# Reading a nanobody interface, one mutation at a time

The starting design is a 126-residue nanobody aimed at a two-component regulator propeller domain-containing protein from the Terrabacteria group. Every structure and every effect on binding described here is a computer prediction, not a measurement.

Target sequence, possibly a single domain of the protein: GLPVGHVTKFFKDSQGFLWVGSDNGLARFDGSNVVHYLTGNKDSVQTNGSFIHNILEDKKNNLWIFTNKSLCYYQRSLNKIHF

Starting nanobody: QVQLVESGGGLVQAGGSLRLSCAASGNIFDIGMVGWYRQTPGSQRELVATIIINKSSSAGNTNYVDSVKGRFTISGDNAKNTVYLQMSSLKPEDTAVYYCNLEQFDYEEEKVLRYWGQGTQVTVSS

Predicted starting complex, target first:
Amino acid sequence: GLPVGHVTKFFKDSQGFLWVGSDNGLARFDGSNVVHYLTGNKDSVQTNGSFIHNILEDKKNNLWIFTNKSLCYYQRSLNKIHF
Amino acid sequence: QVQLVESGGGLVQAGGSLRLSCAASGNIFDIGMVGWYRQTPGSQRELVATIIINKSSSAGNTNYVDSVKGRFTISGDNAKNTVYLQMSSLKPEDTAVYYCNLEQFDYEEEKVLRYWGQGTQVTVSS
């Protein structure tokens, strides 16, 4: 299902995915499936970096993800977030 | 391959105003996050304010720490690759070296790069 928590941002990317940012990470929805990113599960270090402030798509169709502590970058071809 | 130069610091009386500038040169990408930080001797650098920079758009999101809300304003000028910190109603506790910081994604190294300026001193006399 979709992420739980307070939704802070909706963003529809150029590929038709709906990205849902929240105070506990980010989810990608394609109409049927949900993929979760930047939840507490993948990060053993205590941070406030899961609060999603904004999402922007760049000219390469990858995403810049702005959190309360840092910039993150989503590379679509690898389905990977860089810090 | 990015240089950041802060300017605009100096000595000012309490209640006064200063405008700091952070001019960036080198390989500046279309999207980034710029922050102002400050540091007093013996302490860690602390965040003051941030702005999202997007050269394809005029609007950037800003965030401030509570101690400066309503007194400081961060803004950008994409044509000049410069970010400003307008400081008003200055207090002696605002005395610090102010640093600007740029974060942008390095596509070749596949990581976020962080650049710092050398800092500019702000001294607020009581």
């Amino acid at each position: 299902g979709l992420p739980v928590g307070h939704v802070t941002k909706f963003f529809k990317d150029s590929q038709g995915f709906l990205w849902v940012g929240s105070d506990n990470g980010l989810a990608r929805f394609d109409g049927s499936n949900v993929v979760h990113y930047l939840t507490g599960n993948k990060d053993s270090v205590q941070t406030n970096g899961s609060f999603i402030h904004n999402i922007l798509e760049d000219k390469k169709n990858n995403l810049w993800i702005f959190t309360n502590k840092s910039l993150c970058y989503y590379q679509r071809s690898l389905n990977k977030i860089h810090f | 391959q990015v240089q950041l130069v802060e300017s605009g610091g100096g000595l000012v009386q309490a209640g006064g105003s200063l405008r700091l500038s952070c001019a960036a040169s080198g390989n500046i990408f279309d999207i980034g996050m710029v922050g102002w930080y400050r540091q007093t001797p013996g302490s860690q650098r602390e965040l003051v304010a941030t702005i999202i920079i997007n050269k394809s758009s005029s609007a950037g999101n800003t965030n401030y720490v509570d101690s400066v809300k309503g007194r400081f304003t961060i803004s950008g000028d994409n044509a000049k690759n410069t970010v400003y910190l307008q400081m008003s109603s200055l207090k002696p506790e605002d005395t610090a070296v102010y640093y600007c910081n740029l974060e942008q994604f390095d596509y070749e190294e596949e990581k976020v790069l962080r650049y710092w300026g050398q800092g500019t001193q702000v001294t607020v006399s009581s």

Residues are numbered sequentially along each chain, not by an antibody scheme.

The nanobody sits mainly on the target's strands. From CDR1, Ile31 rests on the target's Trp64, and Met33 on Phe66 and Ser70. Ile52 of CDR2 also meets Phe66.

In CDR3, Glu103 hydrogen-bonds to the backbone of the target's Leu71, while Phe105 lies against Trp64, Tyr73 and His82. Tyr107 reaches Asp58, Lys60 and Tyr73, and Glu110 meets His82. Val112 leans on Leu71 and Phe83, pairing with the latter backbone to backbone.

## Trial 1: Methionine in place of Tyr107

Methionine at binder position 107 is expected to weaken the complex greatly. The tyrosine hydrogen-bonds to the target's Asp58 and Tyr73 and packs against Lys60 and Tyr73. Methionine has neither ring nor hydroxyl, which may explain why no reliable pose emerges.

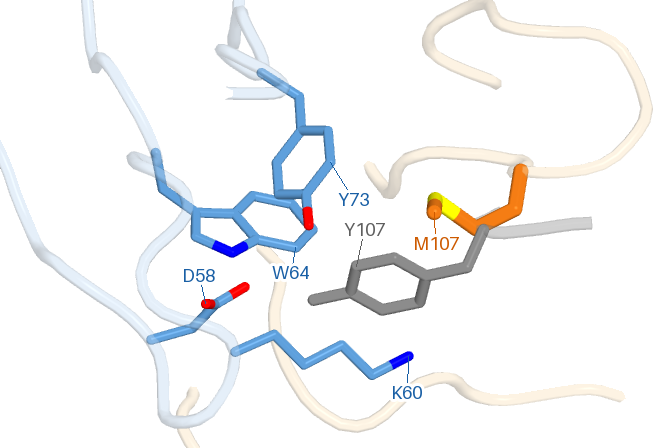
Methionine (new, orange) replaces Tyr107 (old, gray) near the target's Asp58, Lys60 and Tyr73 (blue). Throughout, dashed lines are the polar contacts of just the one model drawn; a bond that most other predictions lack is treated as absent in the text.

## Trial 2: Isoleucine in place of Tyr107

Between the starting design and the Ile107 variant, the predicted better binder is the starting design, by far. The variant's placement is uncertain. Isoleucine is hydrophobic but short and branched, and its side chain cannot hydrogen-bond to the target's Asp58 or Tyr73.

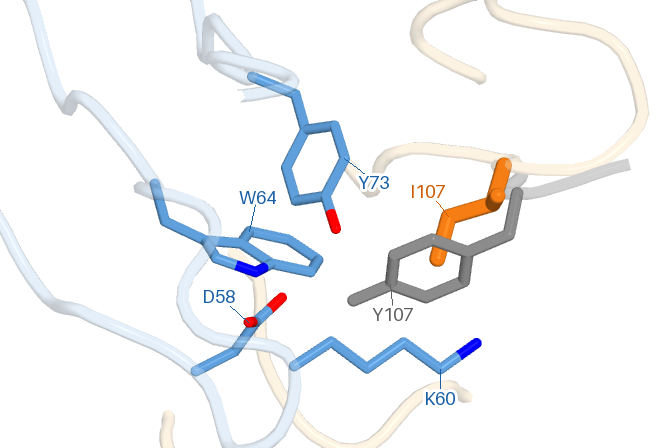
Isoleucine replaces Tyr107 near the target's Asp58, Lys60 and Tyr73.

## Trial 3: Arginine in place of Tyr107

If the binder takes on arginine here, its predicted engagement is severely impaired. Arginine could in principle pair with the target's Asp58, but no dependable pose results. It would also bring positive charge near Lys60, and a flexible donor seems a poor substitute for tyrosine's rigid ring.

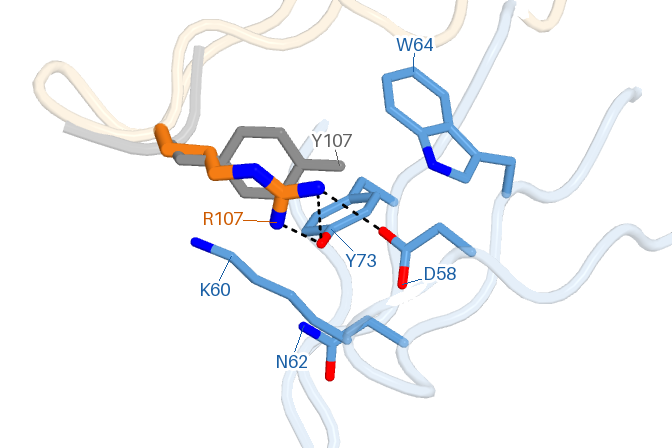
Arginine replaces Tyr107 near the target's Asp58, Lys60 and Tyr73.

## Trial 4: Aspartate in place of Glu110

Aspartate at binder position 110 is expected to leave the complex about as strong as before. Both residues pack against the target's His82 and hold it through a backbone hydrogen bond, which a shorter side chain need not disturb. Glu110 stays.

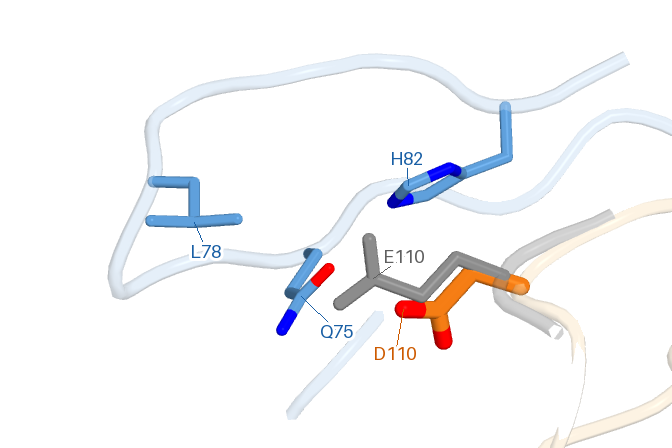
Aspartate replaces Glu110 near the target's Gln75 and His82.

## Trial 5: Arginine in place of Lys111

Neither the starting design nor the Arg111 variant is predicted to be the clearly better binder. Lysine only grazes the target's Phe83, and so does arginine. Trading one positive side chain for another at the rim appears to matter little, and Lys111 stays.

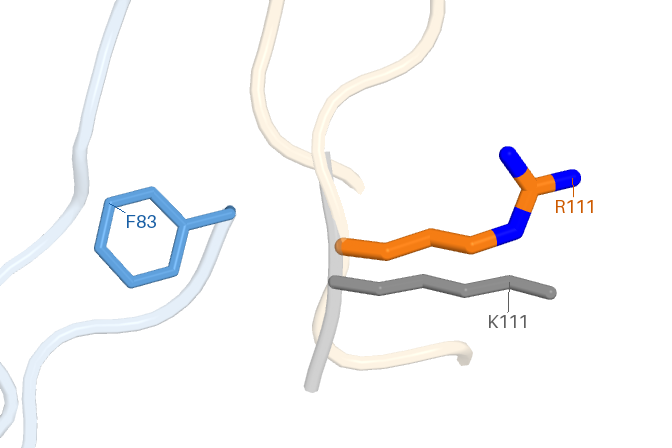
Arginine replaces Lys111 near the target's Phe83.

## Trial 6: Serine in place of Met33

With serine at position 33, the binder's predicted engagement is preserved. Methionine touches the target's Phe66 and Ser70, whereas serine keeps only Phe66. Methionine's extra bulk apparently contributes little, but removing it brings no gain, so Met33 stays.

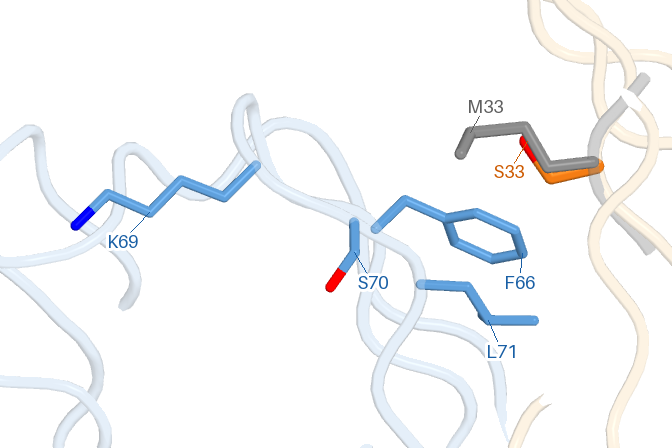
Serine replaces Met33 near the target's Phe66 and Ser70.

## Trial 7: Isoleucine in place of Arg114

Isoleucine at binder position 114 is expected to weaken the complex. Arg114 merely brushes the target's Ser70 and Phe83, yet the variant has no trustworthy pose. Such faint contacts do not explain the loss. The arginine stays.

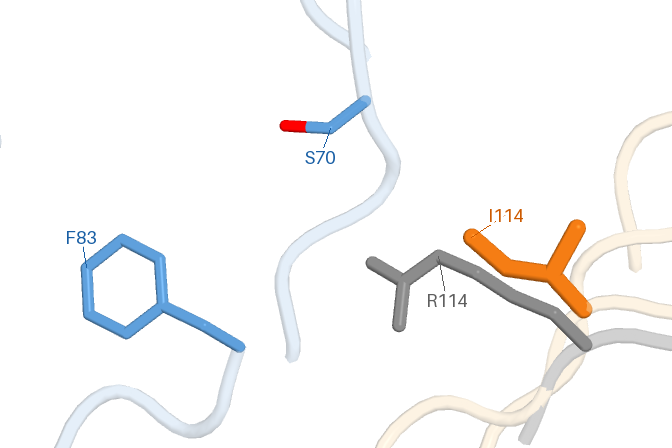
Isoleucine replaces Arg114 near the target's Ser70 and Phe83.

## Trial 8: Alanine in place of Tyr107

Against the Ala107 variant, the starting design is predicted to be much the better binder. Alanine removes the ring and hydroxyl that meet the target's Asp58, Lys60 and Tyr73, and the pose becomes uncertain. Since it adds no bulk, the common problem at this position is probably the loss of tyrosine's own contacts.

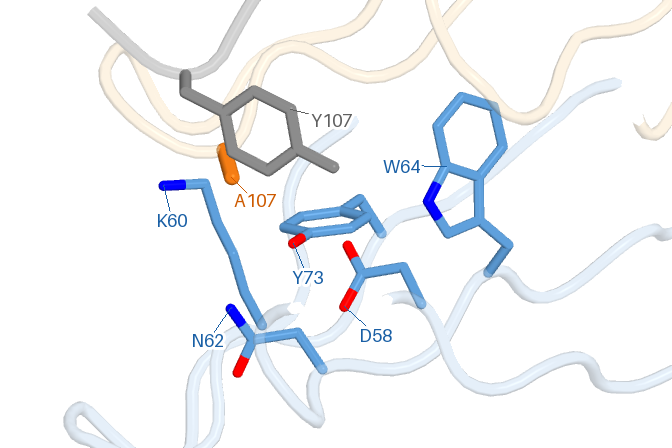
Alanine replaces Tyr107 near the target's Asp58, Lys60 and Tyr73, with the variant laid onto the earlier design's pose.

## Trial 9: Leucine in place of Ile52

If the binder takes on leucine at position 52, its predicted engagement falls sharply. Isoleucine packs against the target's Phe66, while the leucine variant cannot be placed reliably. The two are isomers that branch at different carbons, so shape probably matters here. The starting design remains the best design so far.

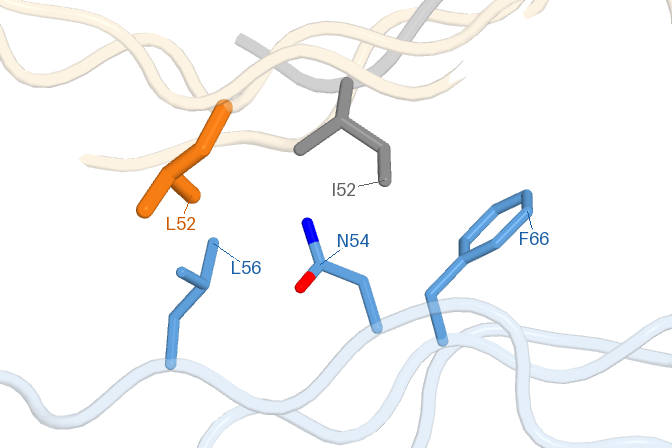
Leucine replaces Ile52 near the target's Asn54, Leu56 and Phe66.

## Trial 10: Aspartate in place of Glu103

Aspartate at binder position 103 is expected to strengthen the complex. Like glutamate, it packs on the target's Leu71 and hydrogen-bonds to its backbone. Elsewhere, the binder's Leu47 gains contact with Asn68, while Tyr107 stops packing on Lys60.

The shorter acid may hold the same bond with less flexibility, though the contacts do not settle the cause. Asp103 is carried forward.

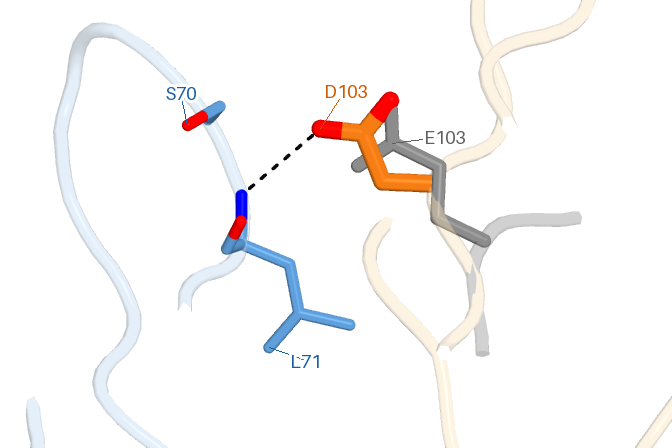
Aspartate replaces Glu103 near the target's Ser70 and Leu71.

## Trial 11: Arginine in place of Asp103

Of the best design so far and its Arg103 variant, the former is predicted to bind far better. The variant has no convincing pose. Either acid can accept a hydrogen bond from the backbone of the target's Leu71, whereas arginine's side chain is a bulky donor of opposite charge and probably cannot fill that role. Asp103 stays.

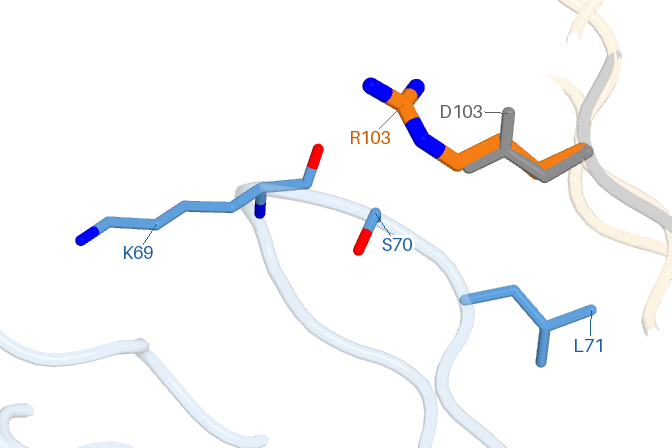
Arginine replaces Asp103 near the target's Lys69, Ser70 and Leu71, with the variant laid onto the earlier design's pose.

## Trial 12: Tryptophan in place of Phe105

With tryptophan at position 105, the binder's predicted engagement is enhanced. Phenylalanine touches the target's Trp64, Tyr73 and His82, and tryptophan keeps Tyr73 and His82. The binder's Tyr107 regains Lys60, but Glu110 loses its backbone hydrogen bond to His82. Val112 gives up both its packing on Leu71 and its backbone pairing with Phe83.

The broader ring may cover its aromatic partners better, although the contacts alone would not suggest a gain. Trp105 joins Asp103 in the best design so far.

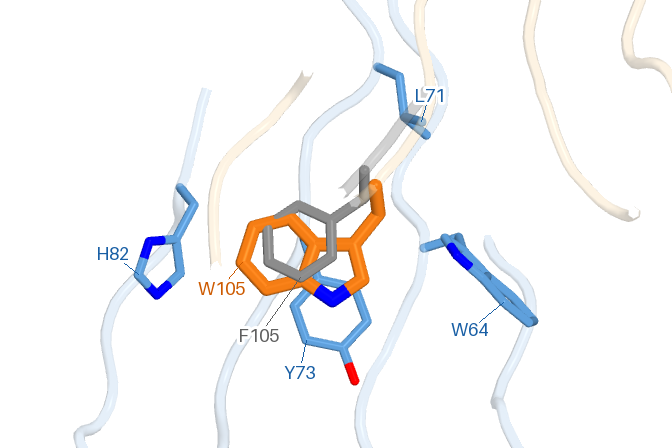
Tryptophan replaces Phe105 near the target's Trp64, Tyr73 and His82.

## Trial 13: Threonine in place of Ile31

Threonine at binder position 31 is expected to leave the complex essentially unchanged. In the best design so far, isoleucine touches the target's Trp64 and Phe66. The smaller, more polar threonine keeps only Trp64, suggesting that this residue's contact with Phe66 is dispensable. Ile31 stays.

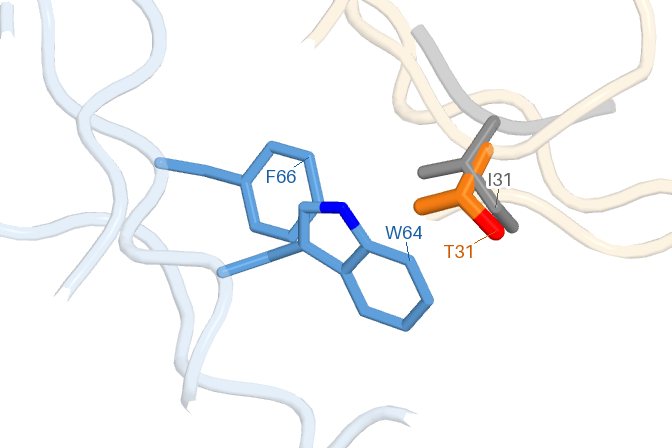
Threonine replaces Ile31 near the target's Trp64 and Phe66.

## Trial 14: Leucine in place of Ile52

Between the best design so far and its Leu52 variant, the prediction strongly favors the former. Isoleucine now rests on the target's Asn54 as well as Phe66, and leucine again leaves the pose unresolved. The same result in a changed background supports a need for isoleucine's shape, so Ile52 stays.

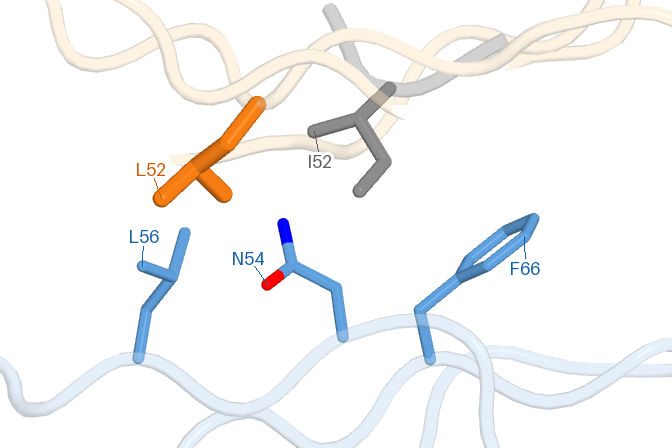
Leucine replaces Ile52 near the target's Asn54, Leu56 and Phe66.

## Trial 15: Arginine in place of Met33

If the binder takes on arginine at position 33, its predicted engagement improves. Methionine by now packs against the target's Phe66, Ser70 and Leu71. Arginine keeps all of that and adds hydrogen bonds to the backbone of Thr67 and Asn68. The binder's Tyr107 also gains packing on Asp58.

Arginine's long stem can stand in for methionine while its tip donates to backbone carbonyls. Since serine made little difference, the benefit plausibly comes from reaching those polar partners. Arg33 is carried forward.

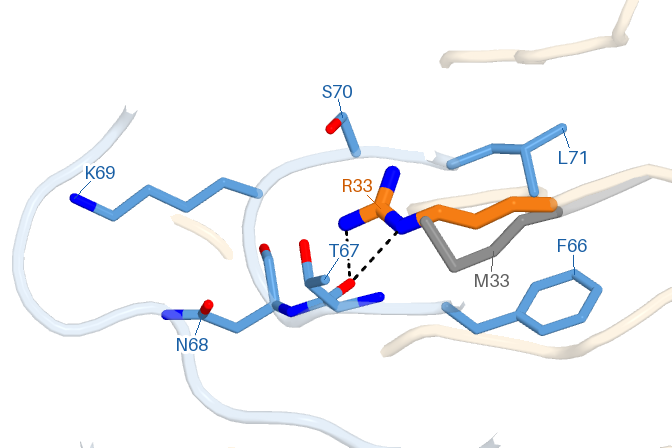
Arginine replaces Met33 near the target's Phe66, Thr67, Asn68, Ser70 and Leu71.

## Trial 16: Valine in place of Ile31

Valine at binder position 31 is expected to leave the strength of the complex about the same. Like isoleucine, it lies on the target's Trp64 and Phe66. The binder's Asn61 loses a hydrogen bond to Asn54, at no evident cost. Ile31 stays.

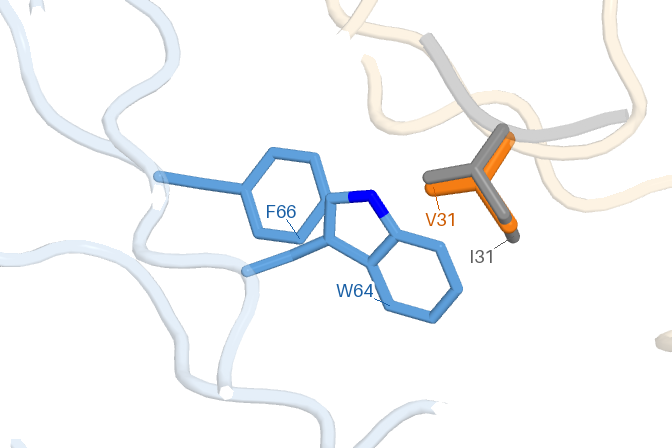
Valine replaces Ile31 near the target's Trp64 and Phe66.

## The resulting design

The best design overall carries arginine in place of Met33, aspartate in place of Glu103 and tryptophan in place of Phe105. It is predicted to bind far better than the starting design, and its interface is modelled with confidence.

Final nanobody: QVQLVESGGGLVQAGGSLRLSCAASGNIFDIGRVGWYRQTPGSQRELVATIIINKSSSAGNTNYVDSVKGRFTISGDNAKNTVYLQMSSLKPEDTAVYYCNLDQWDYEEEKVLRYWGQGTQVTVSS

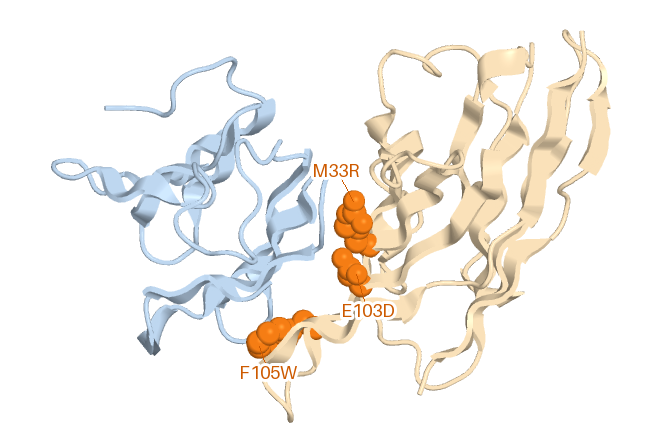
The whole final complex, with the target pale blue, the binder pale orange and the side chains that differ from the start as orange spheres.

## What this target wants from a binder

The predictions favor aromatic residues in CDR3. Tryptophan at 105 lies against the target's Tyr73 and His82. Tyrosine at 107 packs on Asp58, Lys60 and Tyr73 and, in the final model, hydrogen-bonds to Asp58.

They also favor polar side chains matched to the target's backbone: a short acid at 103 for Leu71, and a long donor, arginine, at 33 for Thr67 and Asn68. At 52 they favor isoleucine, against Asn54 and Phe66.

Binder positions 31, 110 and 111 tolerate the modest changes tried. Other contacts in the final model go untested, including those of the binder's Thr50 and Asn63 with His53, and Val112 with Phe83.

The predictions argue against methionine, isoleucine, arginine or alanine at 107, arginine at 103, leucine at 52 and isoleucine at 114.